Interviewer: This site, on a peptidase from Eubacteriales, sets a tryptophan, a valine and a proline beside a run of acidic residues. How does a minibinder cover the greasy patch while still giving those charges partners?

The target sequence is: MQNLILTSTGFTNRNIKEKFLELVNMPKDKIRAIFIPTAAITEDAKVWIPECKNDLLDAGILEDNIVTYDLDRIMSCDEICNFNVIYVCGGTTQHLLNKMNETNFNIPLKKFLHNGGIYVGVSAGSVVLSQNLPNNLGYINCTLNVHAEEGTECGYLNTSDCPNVKLMDNQAIIITDNDIAIIE

The starting binder is: MTAEERLALAEQMTLEQLDMLRGRLLKKGYNSSPEEKERADRYFERYREGGDKDAFRRAVEILQQ

The predicted pose of the binder on its target:
Amino acid sequence: MQNLILTSTGFTNRNIKEKFLELVNMPKDKIRAIFIPTAAITEDAKVWIPECKNDLLDAGILEDNIVTYDLDRIMSCDEICNFNVIYVCGGTTQHLLNKMNETNFNIPLKKFLHNGGIYVGVSAGSVVLSQNLPNNLGYINCTLNVHAEEGTECGYLNTSDCPNVKLMDNQAIIITDNDIAIIE
Amino acid sequence: MTAEERLALAEQMTLEQLDMLRGRLLKKGYNSSPEEKERADRYFERYREGGDKDAFRRAVEILQQ
């Protein structure tokens, strides 16, 4: 089982937020989320951290149910499975990927997804799962451009036929088990 | 996030970032009518052109209703 939402700008588009709530499929006040701001290392990017976290609050998740994890320690499989959502901010993609690899984040992430947890990526948080960089996490077999002026056509996606996917800011890739689609 | 908290963030932004924030907040105004969004956009412009902080706060309040 896996449920991933790979976005360009997170929940700016209402339809993406509503799809997220549909996939989570639980009372909003019971949702527990991990917020990962690790990619935001430049001063320009850090300014956006509160706005990125606010996507979760606007979705109805209680602030007390949001835990910030900066990929600064090993997170165990038991700990990560207490959460329903992982929300990963944008910034510097290579730095984010380095920190994920240094902490072996792929291990607890795999368990989390298997148990029905939902990964939401924003910008760099989406790209680290794609083929853009070496040692990526490999959750989708295409390269991925975000903030595109023209996006890949929405609907079902076969990455063998589309090795480079472009997301406009209003689009997201939805990965549900083996099915991949672009929504807008 | 309150209008005052959003203003504090906006004060740290370049004009380019401010334009991005303005667009994002207008899109996230899910409960705002088109007329309310147009009014909020005019308030954002007053802040952008002349530093009218009360206008900025008013725009945020319209969009976060």

Designer: It begins with binder M13, M20 and L21 against target W48, while binder R6, R24 and K28 pair with the acids. Every structure and outcome here is computed, and none is measured. Each variant is compared with the parent sequence, meaning the best design up to that point.

Interviewer: What happens with M1G and L25K in the binder?

Designer: Predicted binding is greatly reduced. In the parent, the terminal M1 rests on target P50 and N54, and glycine removes that side chain. L25, in helix 2, only grazes target E51. The variant has no reliable placement on the target, and either change could be responsible.

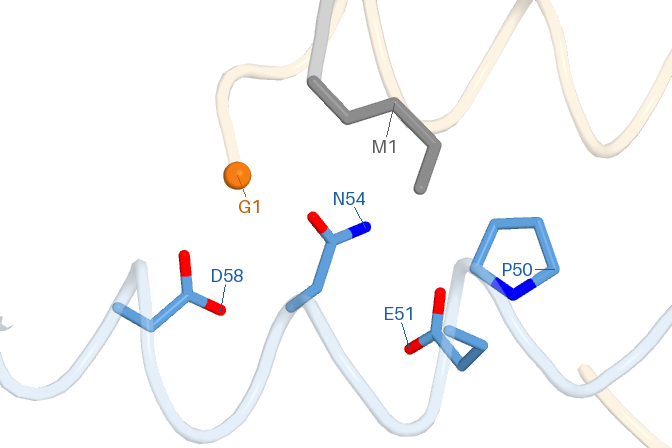
M1G beside target P50, E51, N54 and D58, with the old side chain gray, the new one orange and target residues blue. Throughout, dashed lines are the polar contacts of just the one model drawn; the text counts only contacts that most of the models share.

Interviewer: How about M13V with K27N?

Designer: This is expected to be a much weaker binder. Loop residue 13 moves from target W48 to V47, and the shorter N27 hardly reaches target T12, where K27 rested. Binder L21 also leaves target W48, Q17 loses its hydrogen bond to target D44, and K28 its salt bridge to target E51. The shorter side chains may unsettle the wider fit.

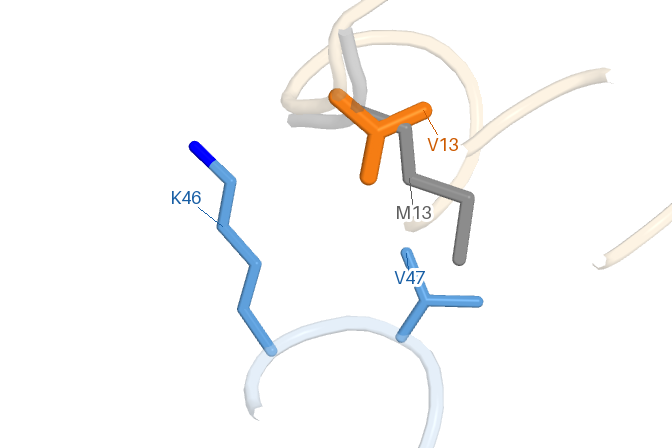
M13V near target K46 and V47, with the old binder overlaid on the new pose.

Interviewer: And L25N together with Y30M?

Designer: It is predicted to bind far worse, with no dependable pose. The parent's loop residue Y30 lies against target R14 and K17 and hydrogen-bonds to the backbone of target F11. Methionine has neither ring nor hydroxyl, while asparagine suits a helix less than leucine does, so both changes are plausible causes.

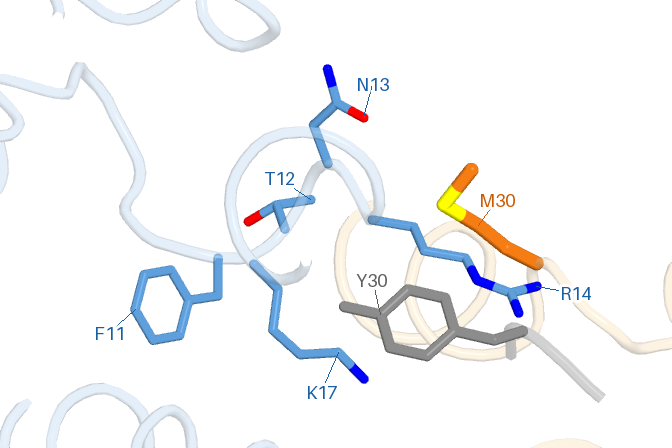
Y30M overlaid on the earlier pose, near target F11, R14 and K17.

Interviewer: What do M13L and R24Q do?

Designer: Predicted binding falls sharply, and the placement becomes uncertain. From helix 2, R24 forms salt bridges with target E51 and D55 and hydrogen bonds with target T12 and the T9 backbone. Shorter, neutral glutamine probably cannot sustain that network, though M13L may also disturb packing on target W48.

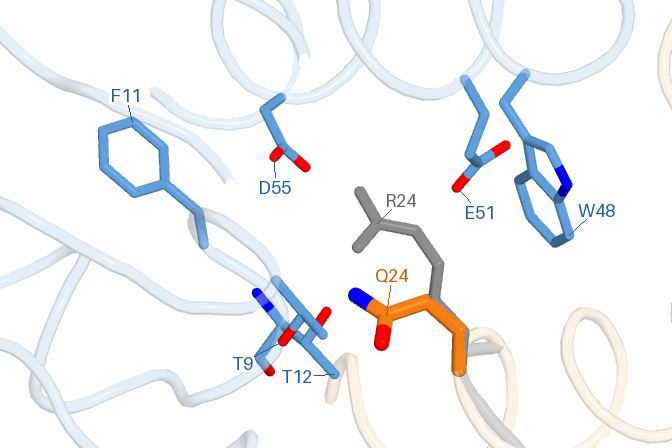
R24Q overlaid on the earlier pose, among target T9, T12, W48, E51 and D55.

Interviewer: What about R6V and L21E?

Designer: A much weaker binder is expected, and no clear docking emerges. Valine cannot keep the salt bridge from R6, in helix 1, to target E51. L21E replaces a leucine lying on target W48 with an acid near that same E51, which could add repulsion.

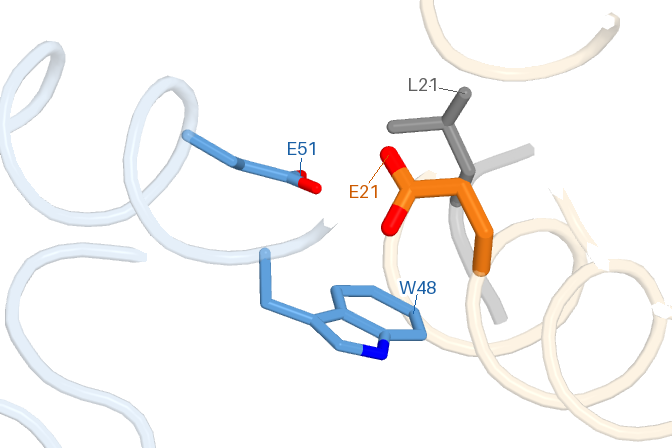
L21E beside target W48 and E51.

Interviewer: How does Q12F with Y30W compare?

Designer: Predicted binding is essentially unchanged, so the parent sequence stays. Q12, in helix 1, brushes target V47, and F12 finds no lasting contact. W30 still lies against target R14 and K17, with its hydrogen bond moving from the target backbone at F11 to T12. Another aromatic ring seems acceptable here.

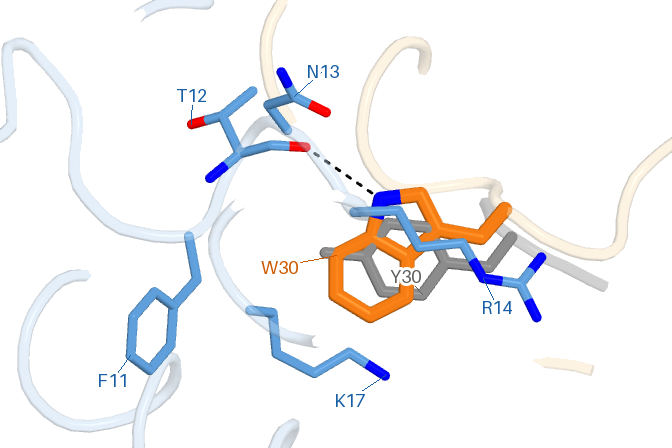
Y30W beside target F11, T12, R14 and K17.

Interviewer: And M20E with L21P?

Designer: This variant is predicted to bind much worse. Both original side chains cover target W48, and their replacements leave no trustworthy pose. Glutamate brings charge to a nonpolar contact, and proline may break helix 2, but their effects cannot be separated.

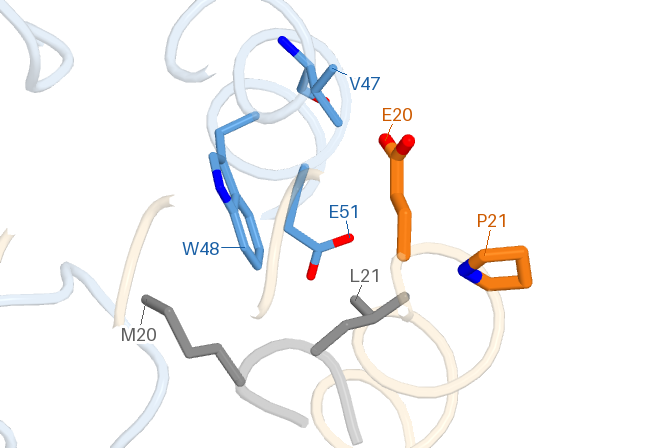
M20E and L21P overlaid on the earlier pose, near target V47, W48 and E51.

Interviewer: What if Y30W comes with K28E?

Designer: Predicted binding is strongly reduced, and the binder finds no settled position. K28 ordinarily touches target T12 and pairs with target E51, D55 and D58. Since Y30W is tolerated alongside Q12F, the likelier cause is the new glutamate facing those acids.

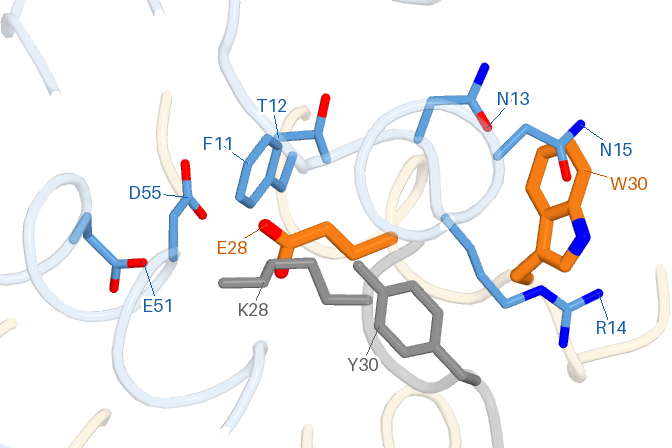
K28E and Y30W near target T12, R14, E51 and D55.

Interviewer: What comes of M20V and N31D?

Designer: Predicted binding is improved, and both changes enter the parent sequence. The smaller V20 keeps the contact with target W48. In the loop, N31 had no steady partner, whereas D31 forms a salt bridge with target R14. Binder L9 also gains contact with target V47, and Q17 with target W48. The charge pair, closer packing or both could explain the gain.

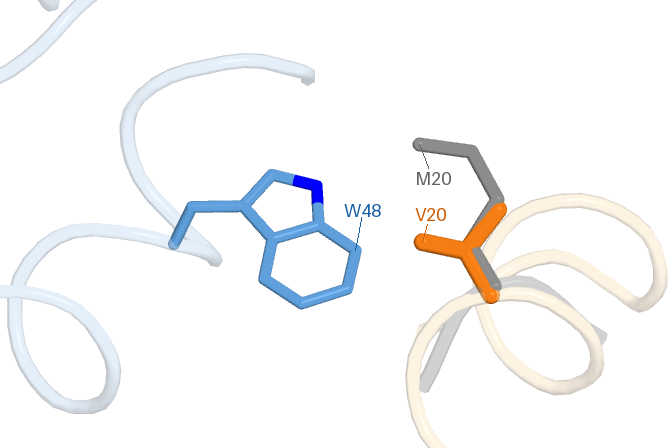
M20V beside target W48.

Interviewer: On that parent, what do Q17L and L25Q give?

Designer: The pair is expected to make a far weaker binder, with no convincing pose. Q17, in helix 2, touches target W48 and hydrogen-bonds to the backbone of target D44, a bond leucine's side chain cannot make. L25 scarcely meets the target, yet each variant replacing it so far fares badly, so it may matter in a way the contacts don't show.

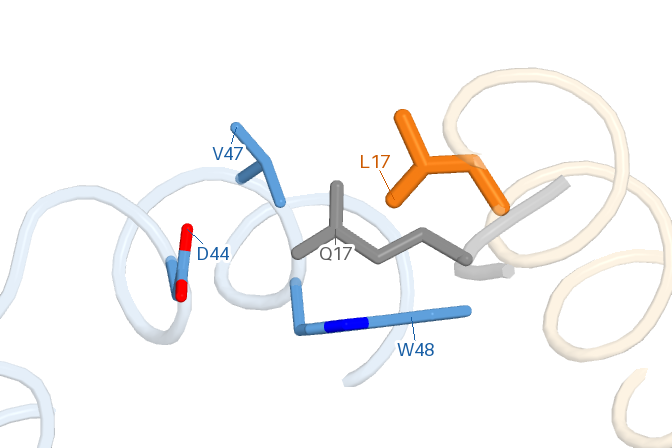
Q17L overlaid on the earlier pose, near target D44, V47 and W48.

Interviewer: How about L9A and L21M?

Designer: Predicted binding drops steeply, leaving the placement unresolved. L9, in helix 1, covers target V47 and P50, while L21 sits against target W48 and E51. Both replacements are nonpolar, which suggests that size or shape matters at one or both positions.

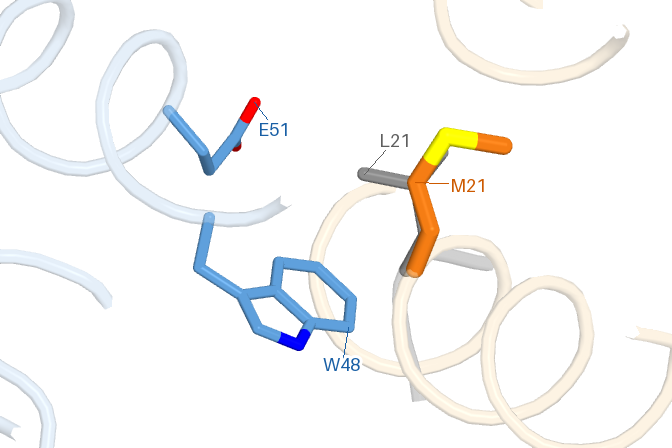
L21M beside target W48 and E51.

Interviewer: And M1L with Q12E?

Designer: It is predicted to bind much worse. Local contacts don't explain this: L1 keeps those of M1, and E12 skims target V47 as Q12 did. Elsewhere, binder L9 leaves target V47, and R24 gains contact with target W48 but loses its hydrogen bonds to target T9 and T12, so the cost may be indirect.

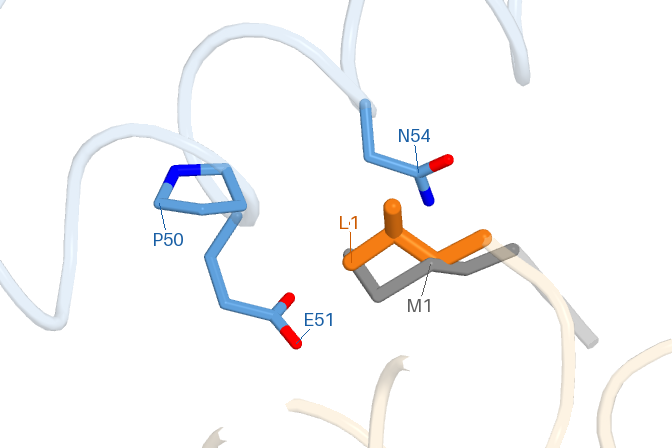
M1L beside target P50, E51 and N54.

Interviewer: What happens with R6Y and Q64R?

Designer: This is expected to be a stronger binder, and it becomes the parent sequence. In place of arginine's salt bridge, Y6 lies against target E51 and hydrogen-bonds to it and to target N54. Binder Y30 adds a hydrogen bond to the backbone of target T12. Position 64 has no steady target contact before or after, so tyrosine is the likelier contributor, although added positive charge could help near an acidic surface.

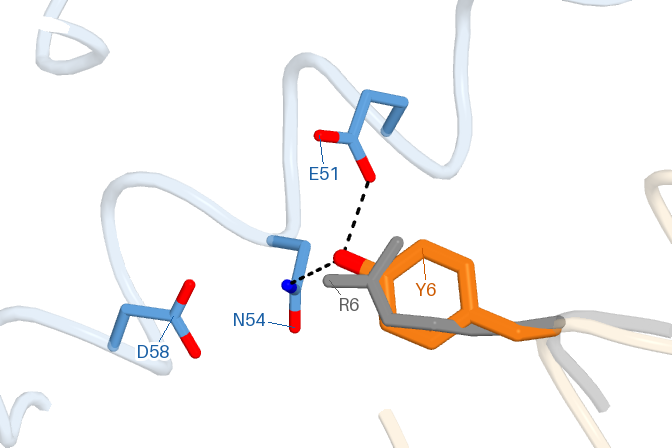
R6Y beside target E51, N54 and D58.

Interviewer: What about Q17L paired with D31E?

Designer: The variant is predicted to bind better, and both changes are kept. L17 trades glutamine's hydrogen bond for packing across target D44, V47 and W48, while E31 preserves the salt bridge to target R14. Binder M1 and L21 gain contact with target E51, and Q12 with target V47, though K28 loses its bridge to target D55. This casts suspicion on L25Q in the earlier Q17L variant, but the parent sequences also differ.

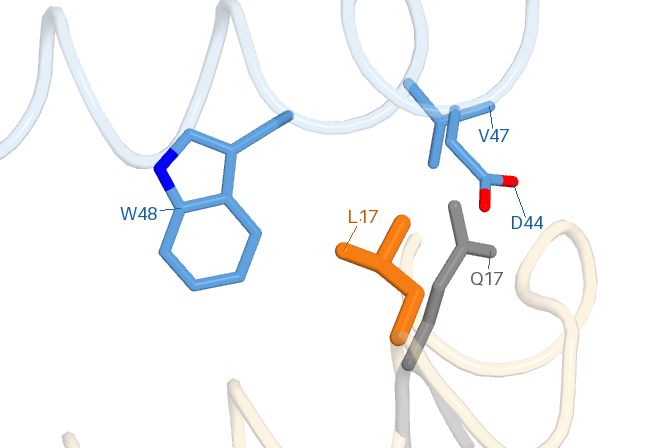
Q17L beside target D44, V47 and W48.

Interviewer: And L17F with R24L?

Designer: Predicted binding is greatly reduced, with no reliable pose. Leucine cannot reproduce R24's hydrogen bonds or its salt bridges to target E51 and D55, which fits the result for the R24Q variant. The bulkier F17 might also crowd target V47 and W48.

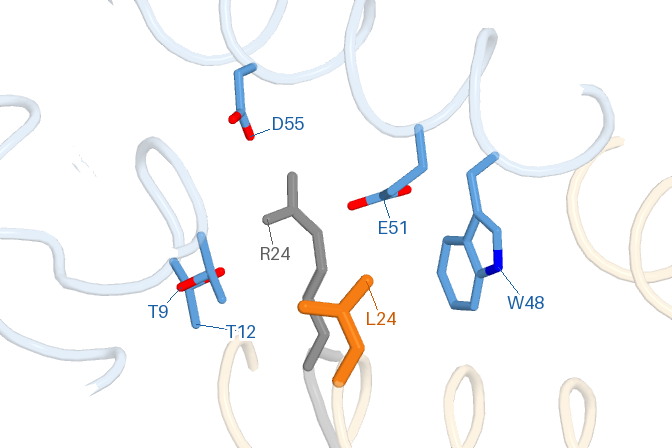
R24L among target T9, T12, W48, E51 and D55.

Interviewer: Which design comes out best overall?

Designer: The one carrying R6Y, Q17L, M20V, N31E and Q64R. It is predicted to bind far better than the start, and its interface is modelled with confidence.

Its sequence is: MTAEEYLALAEQMTLELLDVLRGRLLKKGYESSPEEKERADRYFERYREGGDKDAFRRAVEILRQ

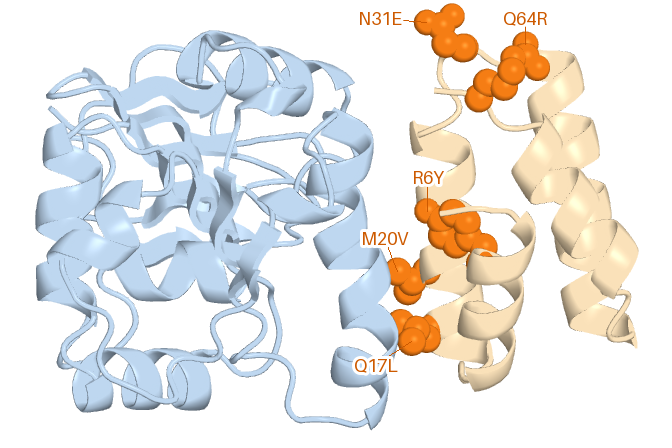
The final complex, with the target pale blue, the binder pale orange and side chains that differ from the start as orange spheres.

Interviewer: So what does this target want from a binder?

Designer: The predictions favor nonpolar cover over target V47, W48 and P50, supplied by binder M1, L9, M13, L17, V20 and L21. Beside it, they favor long, positive side chains: binder R24 against target E51 and D55, and K28 against target E51 and D58. A tyrosine at binder position 6 offers both packing and hydrogen bonds around target E51 and N54. Target R14 is well matched by an aromatic at binder position 30 and an acid at 31.

They disfavor acids at binder positions 20, 21 and 28, proline in helix 2, losing R24, trimming M1, L9 or M13, and polar replacements for L25. Because the changes come in pairs, each preference at a single position remains an inference.